# Fitting a nanobody to a patch of arginines and leucines

How does one binder satisfy a surface that is both charged and greasy? The site on the UPF0301 protein AMK74_04885, from Nitrospirota, sets arginines, whose charged tips need water or polar partners, among leucines and prolines, which favor nonpolar company. All structures and outcomes here come from prediction rather than measurement, and real binding may differ.

Target: MNNIDIGNLTNTFLIAVPGLRDPSFARSVVLICDHSKDGAFGLVINRLLLSSFIPLSSSFDIKECKIDIPVYYGGPVKPEQGYVLFASRHDYYPSIKIHDNLILTTAKEILTDISIGKGPEKFLFILGFSGWAPGQLERELMEDSWLIAPSDNRIIFDTPVNERWTATADLIGVDLKRVICRRGSV

Starting nanobody: EVQLVESGGGTVQPGGSLRLSCEVSGTSFTPLDMGWDRQAPGKQRELVATIYQDGYKDYADSVKGRFAISRDKDKNTVYLEMNNLKPEDTAVYYCDVNYYDLSTYKLRRSWGQGTQVTVSS

The predicted pose of the binder on its target:
């Protein structure tokens, strides 16, 4: 029997298999930020919604700076809720440490700091999140909807958004073009 | 609000070709996946083809090898190249889009009014 702890997938990627049809998750990579017996919390990292965040620019009176802050789709839950996922070894904000050098915050002060050049160099600004009820993620894994890969900060922050799905599969030696997906009917 | 305008339908003989276009327009939205459904007279609507945000394409078995979907992300336009058309391809073809509504921050899906394709000898 394998020793993978499917009850705690914090700091892993879920890779949507090619046959996953859910509009919220089709062709997605999800970073699991927290997973326990009480459920799971994750953020999609490869779906770009906006190339710039106009409301943020207006809020911080940075119109003359013309700072482009890309906006990502994190998932369907609480779509107005913002998150900043960033690389840092220090918690400068109220935050959750997902792993060494990978931090998640909802503190708005980080956006102010980013706008004036004092924020983290590597970050994603994300709206909404992915939630799983107790036992739900485990059931979806048994239904073969997801592949599991270790997280990798280079994929999160340095890999082009449209390449992240295949890049995560490459971490585990999977060619997604060759994955055979079971369909209910053909 | 998002609007979809299909074009390119018409009447062709068996073995002929058509190219459908669908222009998606509106304010405060981001298109994600785009595709085509069809509905023949007296039949249920069926999925024909989908192109996802990352460029992956999926087809119904009945059209594989004959139809090709593509998109122009800069123009929010999706195309369906239909080759080697058969009488059973006769249907109203509907363009569809999954999109993120920036005013509500929710995923939405919309369809166009449809364009008729008729394949007859």

Numbering runs sequentially along each chain, without an antibody scheme. At the start, the nanobody's CDR1 loop meets target Arg47 and Leu49, its CDR2 gathers around target Arg27, and its CDR3 covers a largely nonpolar stretch that includes target Leu50, Tyr73 and Pro79. Each candidate carries changes to the nanobody and is compared with the parent, the best design so far.

## Y52E/D54L

What happens if binder Tyr52 becomes glutamate while Asp54 becomes leucine? The candidate scores below the parent. Tyr52 rests against target Arg27, and Asp54 forms a salt bridge with the same arginine. With the ring removed and the acid moved, the nanobody has no reliable placement, so a nearby negative charge may not be enough.

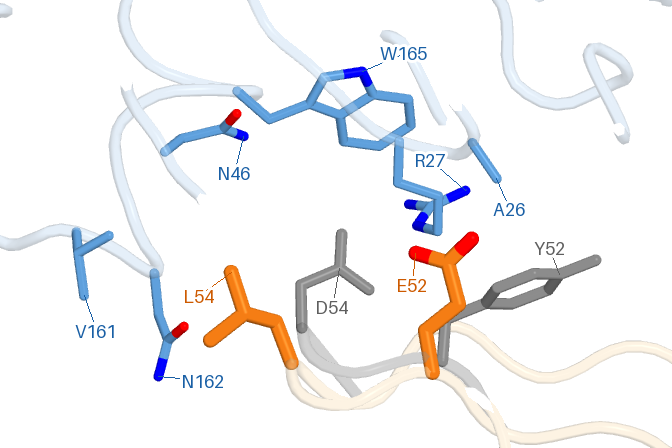
Y52E/D54L overlaid on the parent's pose, with old side chains gray, new ones orange, and target residues including Arg27 and Asn162 blue. These views use one predicted model apiece and draw its polar contacts as dashes; the text counts only contacts that most of the models share.

## L102W

How does tryptophan fare in place of Leu102 in CDR3? It is predicted to bind better, and this candidate becomes the parent. The leucine touches only target Leu50, whereas the tryptophan reaches Leu49, Leu50 and Leu127. Its broad indole ring probably shields more of this hydrophobic cluster from water.

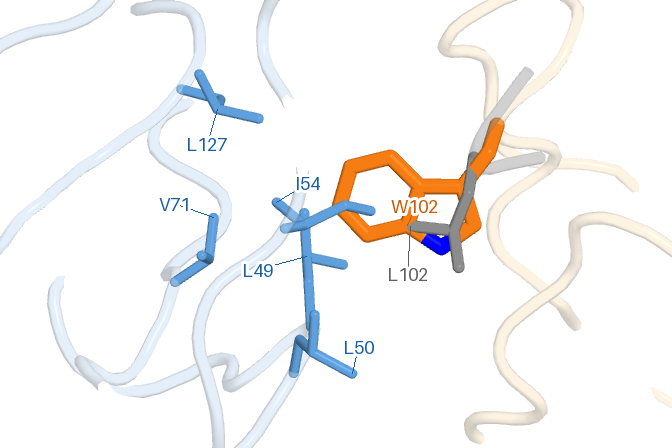
L102W beside target Leu49, Leu50 and Leu127.

## T30W/D54K

Suppose binder Thr30 becomes tryptophan and Asp54 becomes lysine: what follows? The modelled interface deteriorates sharply. Thr30 lies against target Leu49 and hydrogen-bonds to its backbone, while Asp54 pairs with target Arg27 and touches Asn162. The candidate finds no convincing pose. Losing a small hydroxyl-bearing residue could be responsible, as could putting a positive charge beside an arginine.

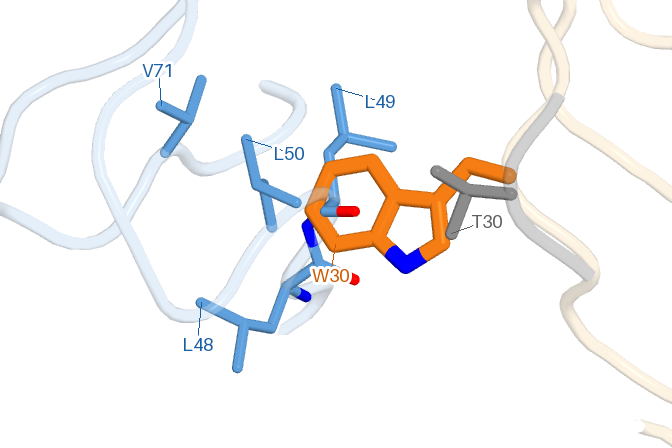
T30W overlaid on the parent's pose near target Leu48, Leu49 and Leu50.

## D58S/Y100F

What comes of trimming binder Asp58 to serine and Tyr100 to phenylalanine? This pair scores far below the parent. There, Asp58 forms salt bridges with target Arg21 and Arg183, and Tyr100 sits against target Leu49 and Tyr73. The candidate gives up a charge and a hydroxyl together and cannot be placed with confidence, leaving their separate costs unknown.

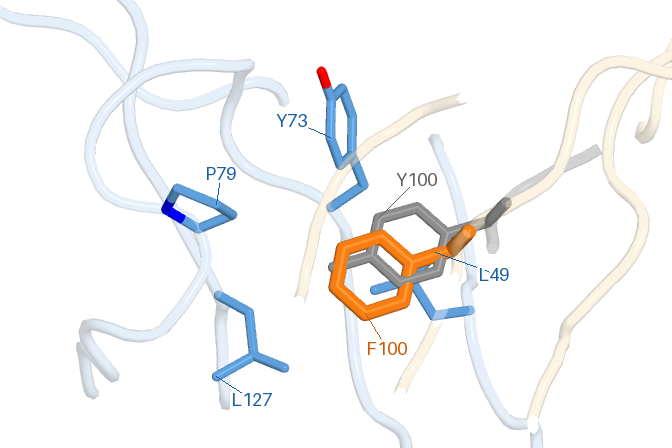
Y100F with target Leu49, Tyr73, Pro79 and Leu127.

## Y52R

Can arginine stand in for binder Tyr52? Predicted binding is much worse. The ring that lies against target Arg27 is gone, and no dependable pose remains. Arginines can stack on one another, but here the loss of aromatic packing may be compounded by charge repulsion.

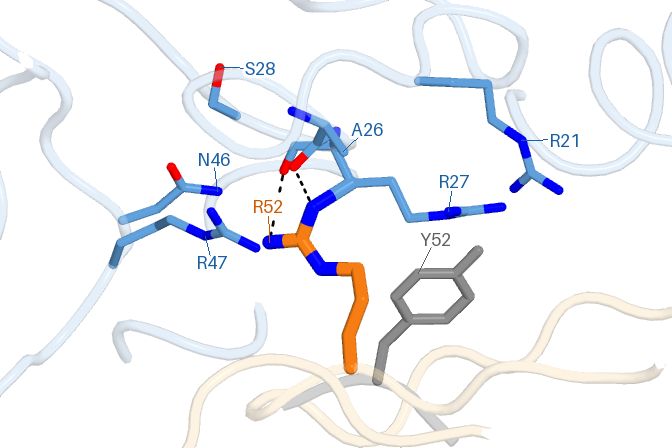
Y52R among target Arg21, Arg27 and Arg47.

## D54S/Y105M

What do serine at binder position 54 and methionine at 105 do together? They score far below the parent. Serine cannot reproduce the salt bridge from Asp54 to target Arg27, and methionine replaces a ring resting on target Pro79 and Glu80. The new arrangement is too uncertain to interpret, though the missing charge is a plausible cause.

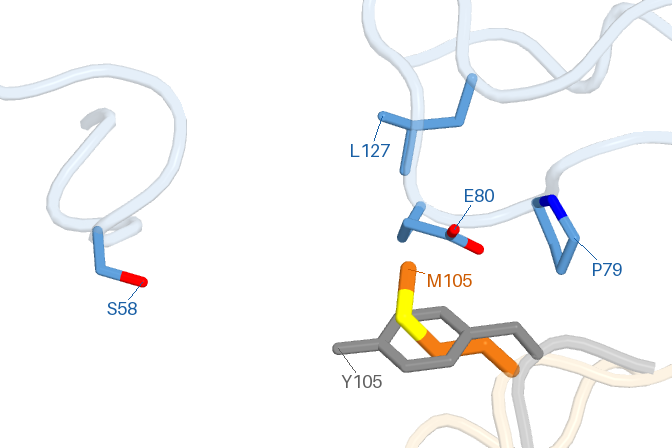
Y105M near target Pro79, Glu80 and Leu127.

## Y52P

Does proline suit the place held by binder Tyr52? The modelled interface deteriorates badly, with no trustworthy pose. Proline offers little to replace the tyrosine's contact with target Arg27. It also restricts the backbone and removes an amide hydrogen, which could distort CDR2.

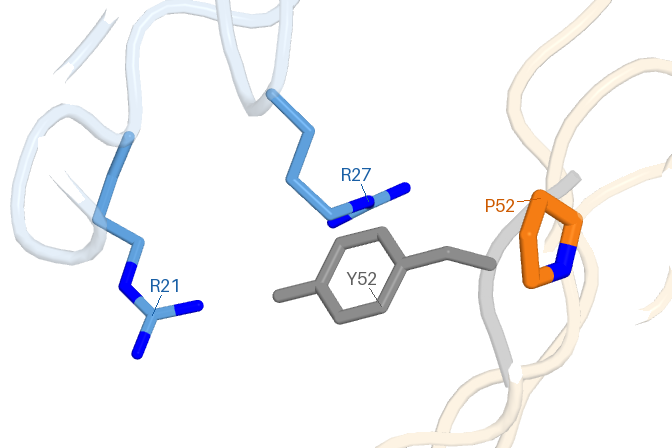
Y52P beside target Arg21 and Arg27.

## D54E/Y100D

What if binder Asp54 lengthens to glutamate and Tyr100 becomes aspartate? The candidate is predicted to bind far worse, and its position on the target is unresolved. Glutamate keeps the charge that pairs with target Arg27 but alters its reach. Aspartate puts a charge where a ring meets target Leu49 and Tyr73, probably an expensive place to shed water.

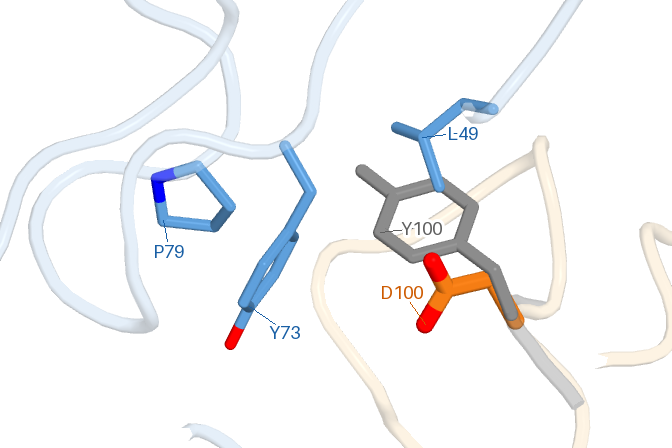
Y100D overlaid on the parent's pose near target Leu49, Tyr73 and Pro79.

## Y52Q/D54Y

Can the CDR2 ring move, with glutamine at 52 and tyrosine at 54? The result scores well below the parent, by a large margin. Both the original ring contact and the salt bridge to target Arg27 are removed, and no credible pose emerges. An aromatic ring elsewhere in the loop apparently does not compensate.

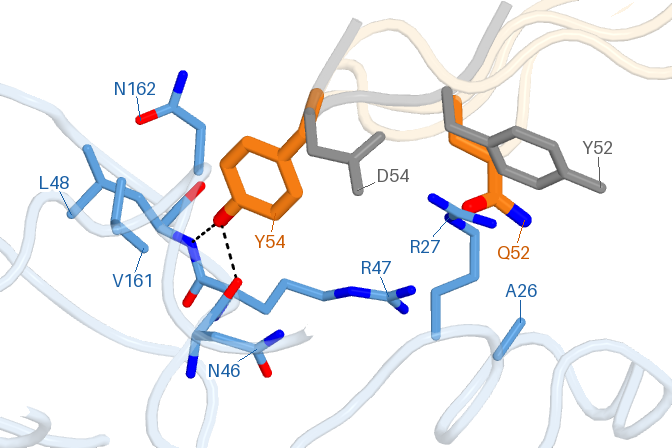
Y52Q/D54Y near target Arg27, Arg47 and Asn162.

## Y52N

How does a small, neutral asparagine serve in place of binder Tyr52? Expected binding is much worse, and the nanobody cannot be located reliably. Asparagine brings neither arginine's charge nor proline's rigidity, so the simplest reading of all three single changes is that the tyrosine itself matters against target Arg27.

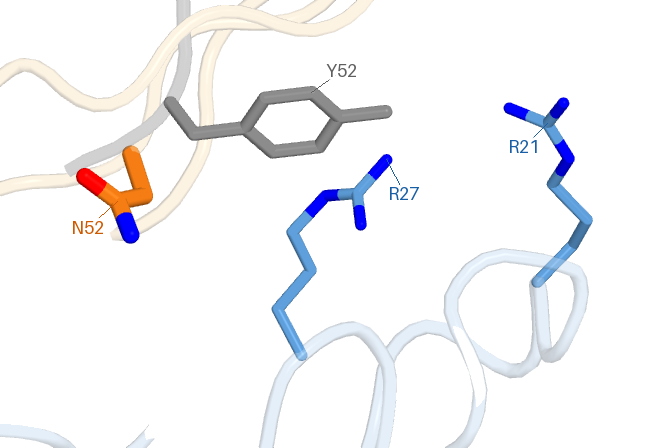
Y52N with target Arg21 and Arg27.

## Y56F/K106R

What follows when binder Tyr56 becomes phenylalanine and Lys106 becomes arginine? The modelled interface improves, and both changes pass into the new parent. Phe56 still lies against target Arg27, suggesting that this contact needs no hydroxyl. Arg106 just grazes target Pro76 and Pro79, where lysine has no steady contact. These small differences do not show which change helps.

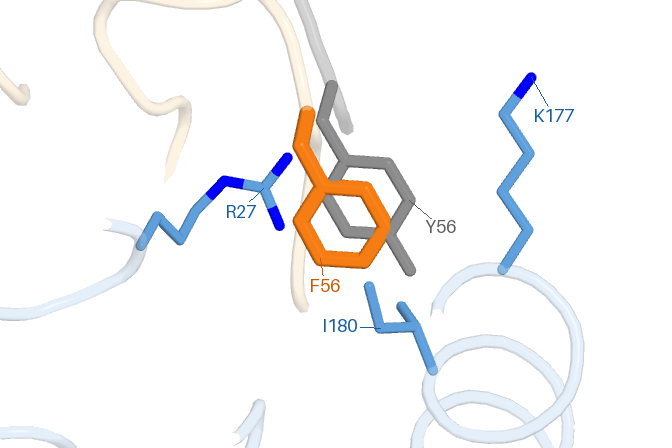
Y56F near target Arg27, Lys177 and Ile180.

## D58E

Does it matter if binder Asp58 grows by one methylene into glutamate? The candidate scores about level with the parent, which keeps Asp58. Either acid forms a salt bridge with target Arg21, whose flexible side chain may absorb the difference in length. Binder Arg106 also settles against target Pro79, without evident benefit.

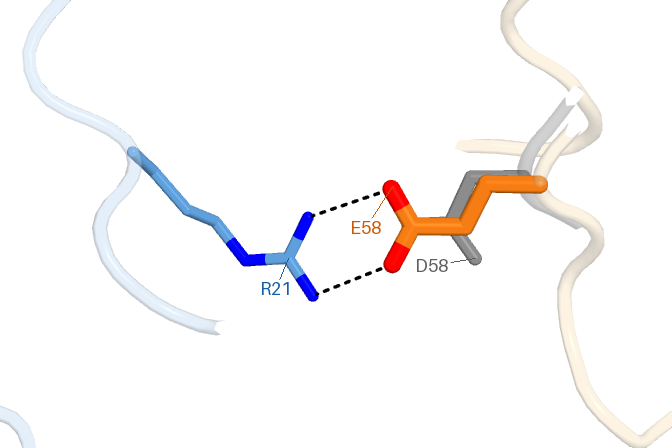
D58E beside target Arg21.

## L32M/Y100F

What about methionine for binder Leu32, together with phenylalanine for Tyr100? This candidate is predicted to bind worse. Leu32 only brushes target Arg47, Leu48 and Leu49, while Met32 makes fuller contact with Arg47 and Leu49. Phe100 keeps target Leu49 and Tyr73, and binder Asp33 gains a salt bridge to target Arg47. The contacts do not explain the decline.

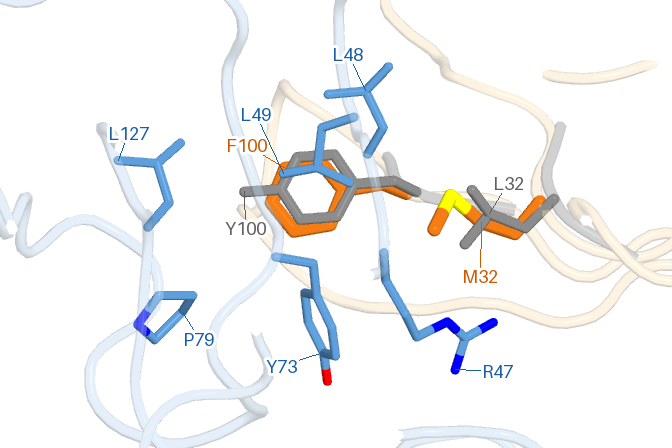
L32M/Y100F with target Arg47, Leu49 and Tyr73.

## Y52L/D54E

Will leucine at binder position 52 and glutamate at 54 do the work of tyrosine and aspartate? The modelled interface deteriorates severely. The pair still offers target Arg27 a nonpolar group and an acid, yet yields no reliable pose. Shape and reach may therefore matter as much as chemical class.

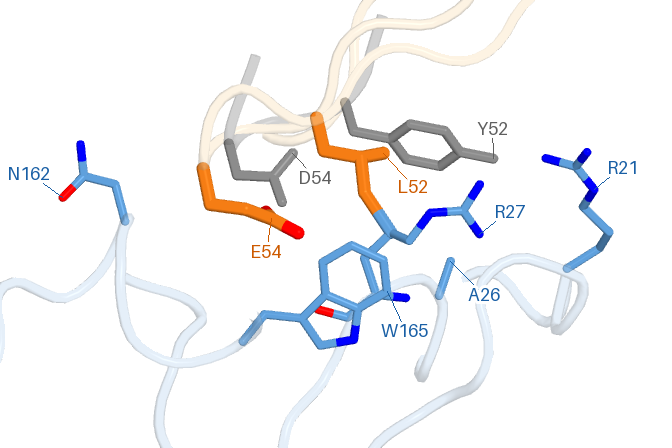
Y52L/D54E near target Arg21, Arg27 and Asn162.

## N98V/Y105N

How does CDR3 respond when Asn98 becomes valine and Tyr105 becomes asparagine? The candidate scores above the parent and replaces it. Asn98 has no steady partner, but Val98 meets target Pro23, a natural nonpolar match. Asn105 keeps the tyrosine's contact with target Pro79 and lets go of Glu80. Elsewhere, binder Asp33 gains a salt bridge to target Arg47, and Asp54 adds packing against target Arg27. The gain could come from either change or both.

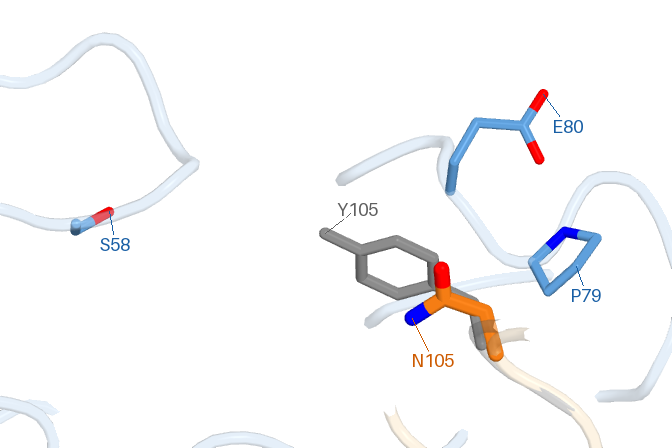
Y105N beside target Ser58, Pro79 and Glu80.

## Y100L

How does leucine compare with tyrosine at binder position 100? It scores far below the parent, leaving no convincing pose. Leucine is hydrophobic, but shorter and branched, and probably cannot span target Leu49 and Tyr73 as the flat tyrosine does. It also lacks the hydroxyl.

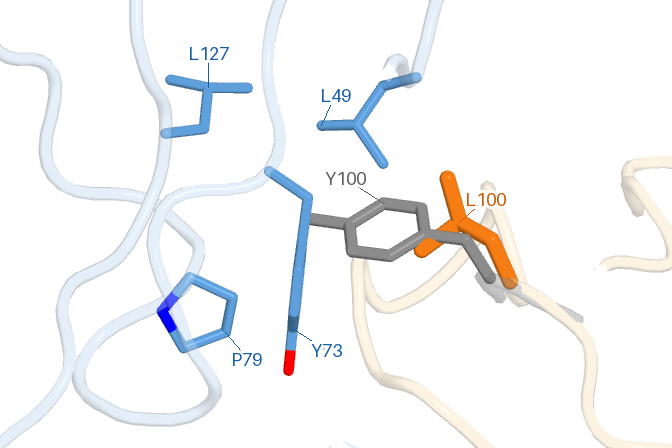
Y100L near target Leu49, Tyr73 and Pro79.

## F56K/N105F

What results from lysine for binder Phe56 and phenylalanine for Asn105? Predicted binding is far worse, and the placement becomes uncertain. Lysine swaps the ring against target Arg27 for a like charge, while phenylalanine adds bulk by target Pro79. Since earlier parents accommodate a ring at 105, lysine is the likelier cause, though it is not tested alone.

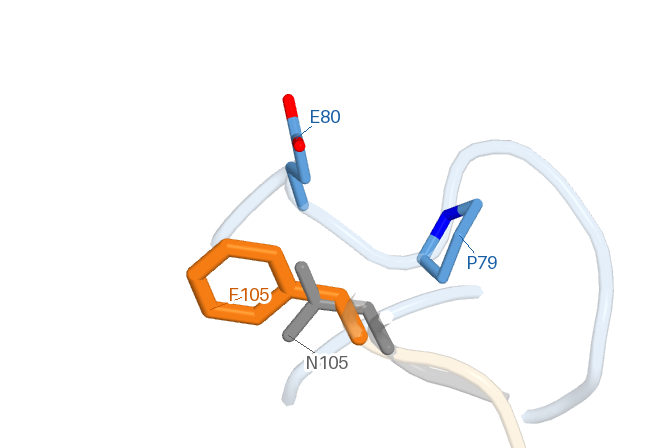
N105F beside target Pro79 and Glu80.

## The resulting nanobody

The best design carries Y56F/N98V/L102W/Y105N/K106R. It scores far above the start, and its interface is predicted with moderate confidence.

Final sequence: EVQLVESGGGTVQPGGSLRLSCEVSGTSFTPLDMGWDRQAPGKQRELVATIYQDGFKDYADSVKGRFAISRDKDKNTVYLEMNNLKPEDTAVYYCDVVYYDWSTNRLRRSWGQGTQVTVSS

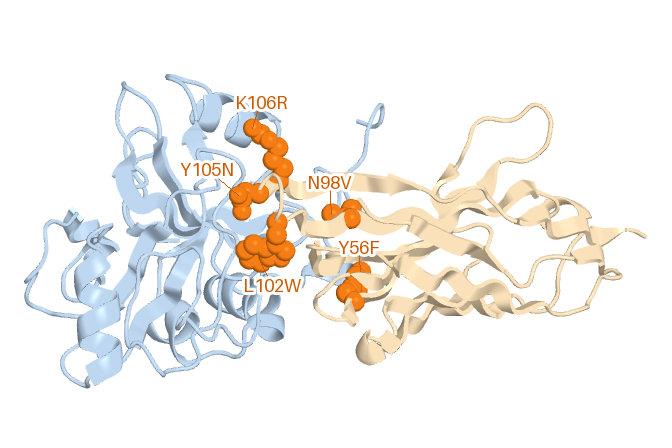
The whole final complex, with the target pale blue, the nanobody pale orange, and side chains that differ from the start as orange spheres.

## What this target wants

Around target Arg27, the predictions favor rings and an acid: binder Tyr52, Phe56 and Asp54. Tyr52, which also hydrogen-bonds to target Arg21 in the final model, has the clearest support, although no other aromatic is tried there. Every candidate that replaces Asp54 scores lower, but each carries a second change. At binder position 58, either acid serves target Arg21.

On the nonpolar side, the models favor binder Trp102 across target Leu49, Leu50 and Leu127, and binder Tyr100 against target Leu49 and Tyr73. Binder Val98 and Asn105, each beside a target proline, are favored as a pair, as are Phe56 and Arg106. Binder Thr30 and Gln53 supply hydrogen bonds to the target backbone, and binder Asp33 pairs with target Arg47.

The predictions argue against nonaromatic residues at binder positions 52 and 100. More tentatively, since the evidence comes from paired changes, they discourage removing the Tyr100 hydroxyl, adding bulk at position 30, or placing a positive charge at 54 or 56, next to target Arg27.